# Fitting a minibinder to a DUF72 protein

How can a small protein cover a surface where charged side chains, aromatic rings and exposed backbone lie side by side? Each group that loses its contact with water needs a suitable new neighbor. That is the problem posed by this site on a DUF72 domain-containing protein from Gammaproteobacteria.

Target sequence: MPFRGFYIGTSGWSFKGWIGDFYPDKIIAREMLGHYANFFETVELNTSFYGTPRKKTIESWYEATPDNFIFSCKASRYITHLKRLKNTKESLTYLLKALEPFGKKLGPILFQLPPRWPVDIERLQNFVKLLPQDHYYTFEFRDKSWLCQSVYDVLHRHKIALCFYDYKGYQSPELITSNFIYIRLHGPESQPYQGHYNRELLSDYADKFIHWQEEAKPVFCYFDNDEKVCAPHDAMVLIQELSVRV

Starting binder, 92 residues: DEDDLAERLGLDDDDLEEIREFLNFLNNFDEDEFSFEFLYNILKDQMIQFGSEEAVAKFLKENFGSMSLEDLAKFFKNISEEEFLKFLLKIQ

Here is the predicted structure of the unmutated complex.
Amino acid sequence: MPFRGFYIGTSGWSFKGWIGDFYPDKIIAREMLGHYANFFETVELNTSFYGTPRKKTIESWYEATPDNFIFSCKASRYITHLKRLKNTKESLTYLLKALEPFGKKLGPILFQLPPRWPVDIERLQNFVKLLPQDHYYTFEFRDKSWLCQSVYDVLHRHKIALCFYDYKGYQSPELITSNFIYIRLHGPESQPYQGHYNRELLSDYADKFIHWQEEAKPVFCYFDNDEKVCAPHDAMVLIQELSVRV
Amino acid sequence: DEDDLAERLGLDDDDLEEIREFLNFLNNFDEDEFSFEFLYNILKDQMIQFGSEEAVAKFLKENFGSMSLEDLAKFFKNISEEEFLKFLLKIQ
Repeated sequence: MPFRGFYIGTSGWSFKGWIGDFYPDKIIAREMLGHYANFFETVELNTSFYGTPRKKTIESWYEATPDNFIFSCKASRYITHLKRLKNTKESLTYLLKALEPFGKKLGPILFQLPPRWPVDIERLQNFVKLLPQDHYYTFEFRDKSWLCQSVYDVLHRHKIALCFYDYKGYQSPELITSNFIYIRLHGPESQPYQGHYNRELLSDYADKFIHWQEEAKPVFCYFDNDEKVCAPHDAMVLIQELSVRV
Repeated sequence: DEDDLAERLGLDDDDLEEIREFLNFLNNFDEDEFSFEFLYNILKDQMIQFGSEEAVAKFLKENFGSMSLEDLAKFFKNISEEEFLKFLLKIQ
């Protein structure tokens, strides 16, 4: 079934710094996901960037979350940073196979490309042809040369979402290239992963999300401002702002 | 002092945020999910981005070669950003 509505959460859930605030004082790491899932219906799995989770681990996460819970997944750094999308058929196949235990809970797969790698349209074209069409995909570009019309055309032709993000005071273009929206919020200040989004900013986001939902475009939004417990609290405020609009 | 270390390493803000994300992964490492051998390998792979493979291997052998993988993992699980940047200077 295609995704519908709003999927608001954080990038990652296992943070010691959230104990005593978002998490109870005596929580242990393996209890964190169950607690998190009481507040959110989605999370962006970011440890997959460094290593593929074991099947038993994915099965444990599946059992710890409600049936409607969605795991978006950051693709392996091997694909995006080491191989830079070249000669990745085998590693892509391995990644997609490893994610199969998520089943119906598997959300979009994020390919975050490294900074200081200028646009290579041929490389992108060759890579996206390898992507099976039964998954949702999004790209986050950290070198601004990729934020150009030729790249957007490739994404649009393949129904791949351009990831919208903020980063160090920069707001990426909000150009719709797919039938879903994927957003990463790295913090409203010049220092990434820090600072609260005030309610006015979150209200502005809620207005945009409602507009996109009215056009039948589900929205995935992940807060990555994890320090000082900003991410889960800002995510909850955004959920509240959305709830009064529906 | 982290800013001073970053300048000496030639790291920009994007590099520092990559390091920070990696250190957050290490600091929240789940021994039930990943082996200590995996931790050693990904630590080595991350450090190679900042020095040659040969320099990283020499550094790890000379400074941590007598440690078990478990002890190495516990050490890096508790490392600060400042301490990690100091290690990168030694392999550069």

All structures and outcomes here come from a computer model, and none is measured in a lab. Each variant is made from, and compared with, the best design so far, called the parent sequence. Changes are always in the binder.

## Helix 2, the following loop and helix 3

Problem: What happens with D to E at position 14 and F to T at position 22?

Solution: The variant scores far below the parent sequence and is dropped. Binder D14 rests against target P115, while F22 lies against target Y50 and makes a backbone hydrogen bond to it. The variant cannot be placed reliably, so its contacts are unknown, but losing the ring is a plausible cost.

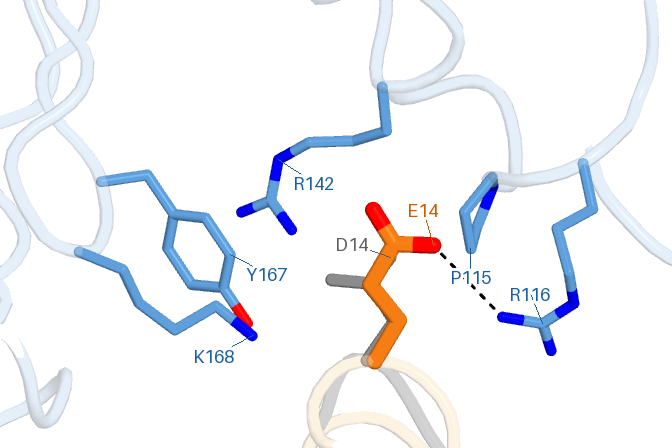
D to E at position 14 near target P115, R116 and K168, with the old side chain gray, the new one orange and target residues blue. Only one of the repeated predictions is pictured each time, with dashes for its possible hydrogen bonds; the description keeps to bonds found in a majority of the models.

Problem: How does the binder fare with S to Q at position 35 and Q to E at position 49?

Solution: It scores below the parent sequence, which stays. Binder S35 and Q49 only graze target R54 and R77, respectively. An acid near arginine might seem attractive, but no dependable complex emerges to explain the result.

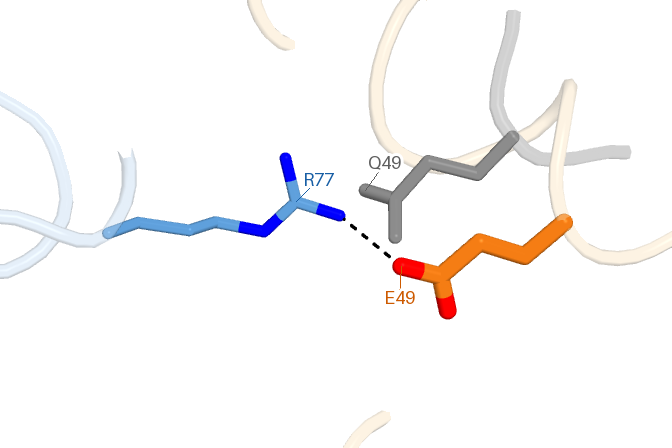
Q to E at position 49, beside target R77.

Problem: What follows from E to L at position 33 and Q to F at position 49?

Solution: This pair scores far below the parent sequence and is discarded. Binder E33, in the loop, nestles against target T57 and W61 and makes a backbone hydrogen bond to R54. The new arrangement is uncertain, though hydrophobic replacements may suit these partly polar surroundings poorly.

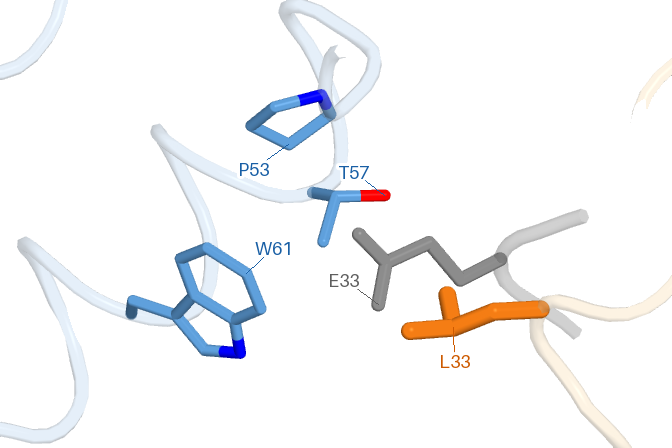
E to L at position 33, with target P53, T57 and W61.

Problem: What about D to V at position 14 with F to L at position 25?

Solution: Scoring far below the parent sequence, the variant is set aside. It gives up an acid beside target P115 and a ring that covers target T47 and Y50. Its placement is unresolved, and either loss could matter.

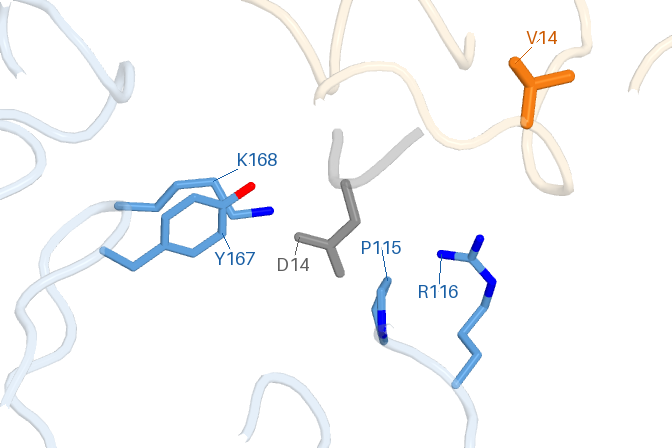
D to V at position 14, overlaid on the parent sequence's pose near target P115, R116 and K168.

Problem: What is the effect of E to L at position 18 and Q to F at position 46?

Solution: The result scores far below the parent sequence, so neither change is kept. Both original residues skim target Y50, and Q46 also brushes target R77. With no trustworthy model of the new complex, contacts cannot explain the fall.

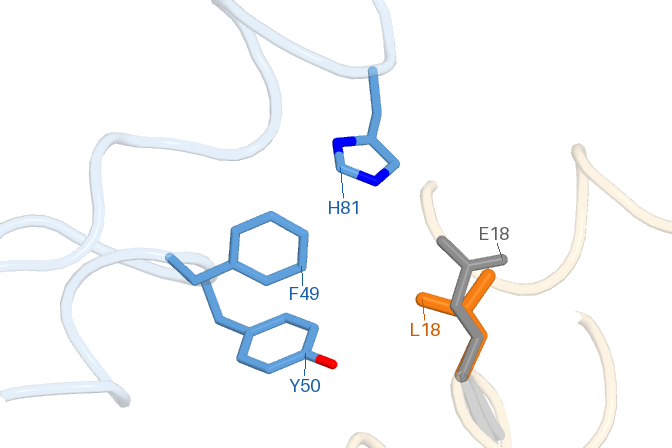
E to L at position 18, overlaid on the parent sequence's pose beside target F49, Y50 and H81.

Problem: Where do F to M at position 25 and Q to L at position 49 lead?

Solution: The variant scores far below the parent sequence, which remains the starting binder. Flexible methionine may replace the flat ring poorly against target T47 and Y50, and leucine offers no polar group to target R77. These are inferences, since the model finds no convincing fit.

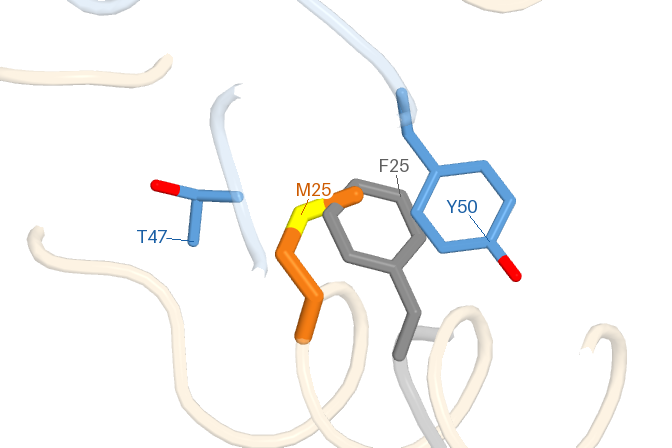
F to M at position 25, next to target T47 and Y50.

## Helices 1 and 3 and the target's arginines

Problem: What comes of E to V at position 2 and F to D at position 38?

Solution: This variant scores far above the parent sequence and takes its place. Position 2, in helix 1, has no consistent target contact before or after. In helix 3, F38 lies against target G51, whereas D38 forms a salt bridge, a pairing of opposite charges, with target R54. That is the likelier cause, though neither change is tested alone. Elsewhere, binder N24 gains a hydrogen bond to target D226, N28 meets target F15, and D32 makes a backbone hydrogen bond to target T57.

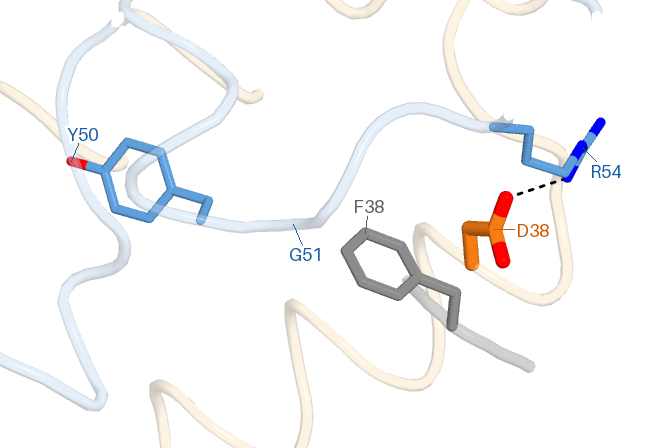
F to D at position 38, with target Y50, G51 and R54.

Problem: How do Q to F at position 46 and Q to S at position 49 compare?

Solution: Together they score above the parent sequence, and both are carried forward. Where Q46 only skirts target Y50 and R77, F46 settles against both, plausibly because a ring suits their flat side-chain groups. S49 preserves the hydrogen bond that Q49 by now makes to R77, and binder E18 gains a salt bridge to that arginine. The earlier fall with F46 may therefore reflect the accompanying loss of E18, or the different parent sequence.

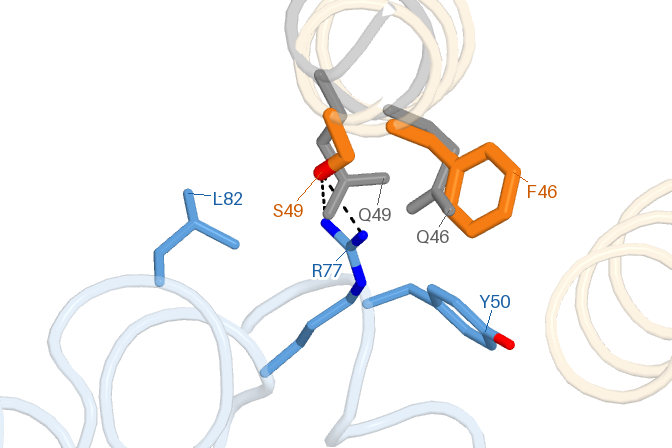
Q to F at position 46 and Q to S at position 49, with target Y50, R77 and L82.

## Along helix 2

Problem: What results from N to M at position 24 and N to W at position 28?

Solution: The pair scores far below the parent sequence and is rejected. M24 loses the faint contact of N24 with target F15 and D226. W28 touches F15, as N28 does, and also target K16, but lacks the hydrogen bond to the K16 backbone. Binder F22, N27 and S35 lose hydrogen bonds too, suggesting that the added bulk shifts the interface.

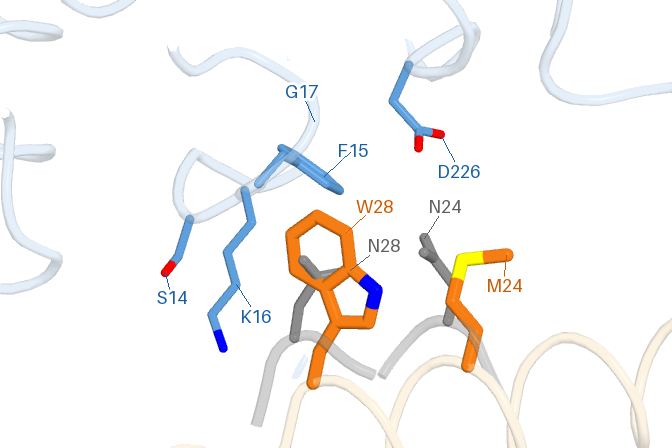
N to W at position 28 and N to M at position 24, near target F15, K16 and D226.

Problem: What do E to D at position 17 and F to G at position 34 do?

Solution: They score below the parent sequence and are not retained. Unlike the loosely engaged E17, D17 makes a hydrogen bond to target Y167 and a salt bridge to K168. However, G34 loses the contacts of F34 with target T47 and G51, and binder E33 loses its hold on T47 and T57. A looser loop may outweigh the gains.

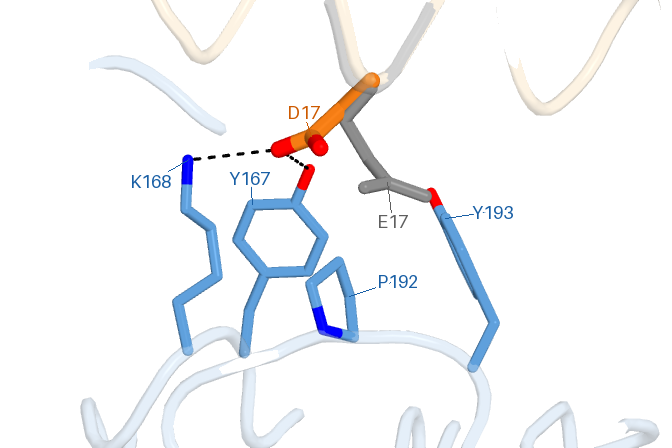
E to D at position 17, among target Y167, K168, P192 and Y193.

Problem: What if F to L at position 25 accompanies K to R at position 77?

Solution: The variant scores below the parent sequence, which stands. L25 still touches target T47 and Y50, and binder position 77, in helix 5, still holds a positive charge near target K16. These similar contacts leave the decline unexplained, although leucine may cover Y50 less well than a ring.

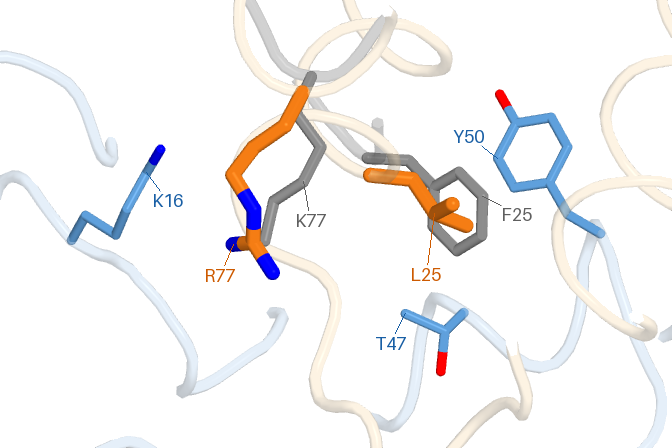
F to L at position 25 and K to R at position 77, with target K16, T47 and Y50.

Problem: How does the design respond to E to Y at position 21 and F to E at position 25?

Solution: It scores far below the parent sequence, and both changes are dropped. Y21 trades a hydrogen bond to target Y193 for one to N46, while lying against Y50 and Y193. E25 reaches target Y50 but no longer T47, and binder F22 loses its backbone hydrogen bond. Putting a charge in the ring's place is probably costly.

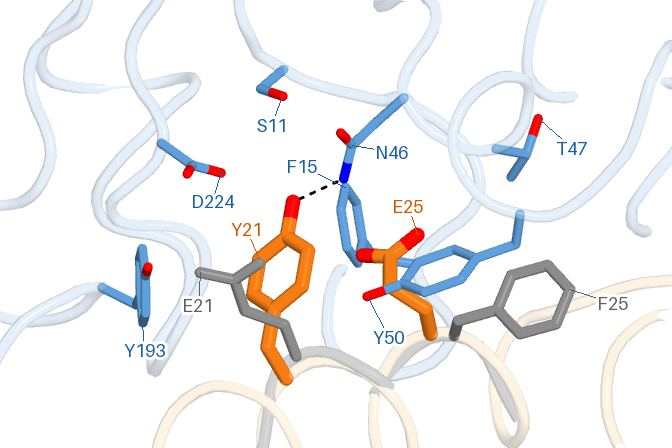
E to Y at position 21 and F to E at position 25, near target N46, T47, Y50 and Y193.

## Around target T47 and W61

Problem: What is the outcome of E to K at position 33 and D to E at position 38?

Solution: The combination scores far below the parent sequence and goes no further. K33 touches target W13 and W61 but loses the contacts of E33 with T47 and T57, including the hydrogen bond to T47. E38 keeps the salt bridge to target R54, though binder S35 loses its hydrogen bond there. Lysine's inability to accept a side-chain hydrogen bond may contribute.

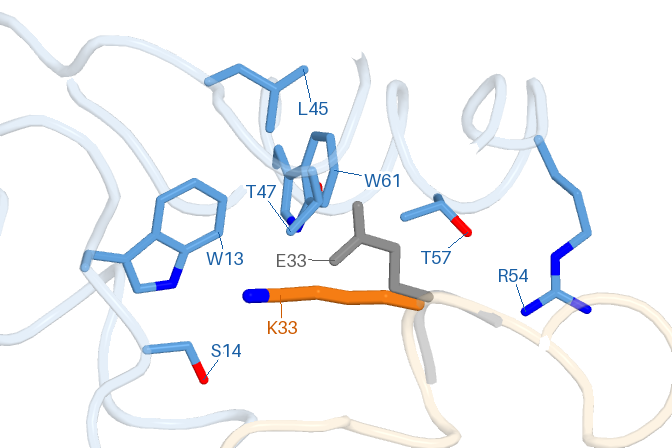
E to K at position 33, with target W13, T47, T57 and W61.

Problem: What happens with E to S at position 33 and S to N at position 49?

Solution: This variant scores far below the parent sequence and is discarded. S33 retains only the contact with target W61, perhaps being too short to reach T47. N49 merely grazes target R77 and L82, without serine's hydrogen bond to R77. Either loss could contribute.

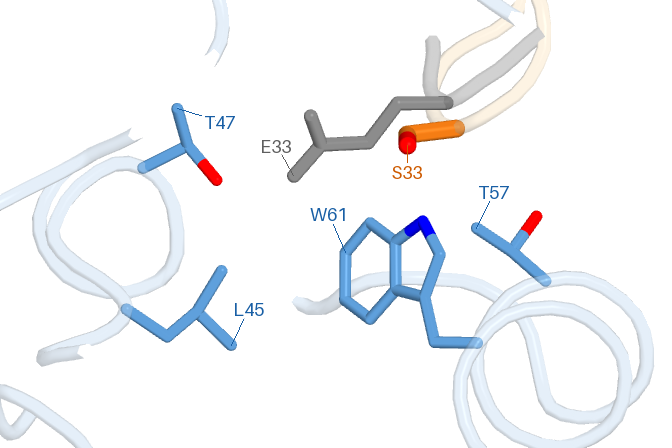
E to S at position 33, near target L45, T47, T57 and W61.

Problem: How do F to W at position 25 and N to H at position 28 fare?

Solution: They score far below the parent sequence, which is retained. W25 still covers target T47 and Y50, but H28 loses the contacts of N28 with target F15 and K16. Binder N27 and E33 also lose contacts while new ones appear elsewhere, so the larger rings may be displacing their neighbors.

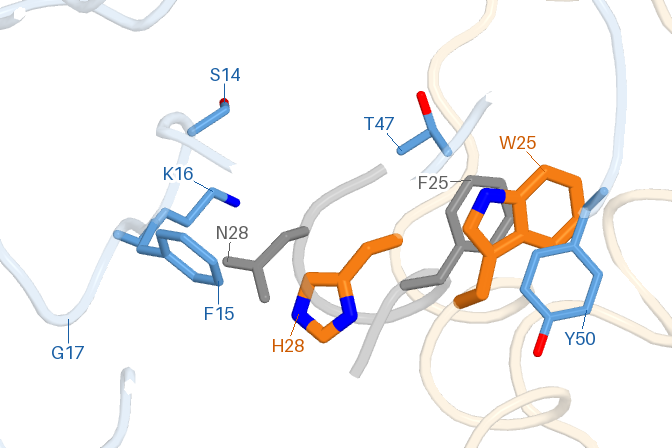
F to W at position 25 and N to H at position 28, with target F15, K16, T47 and Y50.

## The whole interface

The best design scores far above the starting binder and has a confidently predicted interface. It carries E to V at position 2, F to D at position 38, Q to F at position 46 and Q to S at position 49.

Final sequence: DVDDLAERLGLDDDDLEEIREFLNFLNNFDEDEFSFEDLYNILKDFMISFGSEEAVAKFLKENFGSMSLEDLAKFFKNISEEEFLKFLLKIQ

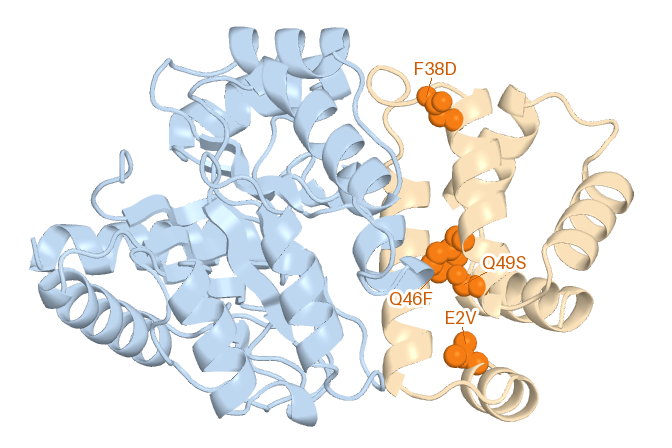
The final complex, with the target pale blue, the binder pale orange and side chains that differ from the start as orange spheres.

The predictions favor a hydrophobic cluster around target Y50, supplied by binder F22, F25, I42 and F46. Around it, they favor acids facing the target's positive charges: D38 with target R54, E18 with R77, D14 with K168, D12 and D15 with R116, and D32 with R30. Modelled hydrogen bonds call for polar side chains of suitable reach, with binder N28 at the target K16 backbone, E33 at T47 and S49 at R77. Binder F34 adds a ring against target T47 and G51.

Because the changes come in pairs, preferences at single positions remain inferences. With that caution, the predictions favor keeping phenylalanine at 22, 25 and 34, aspartate at 14 and glutamate at 33, and avoiding bulky rings at 28 or new contacts that come at the expense of the existing hydrogen bonds.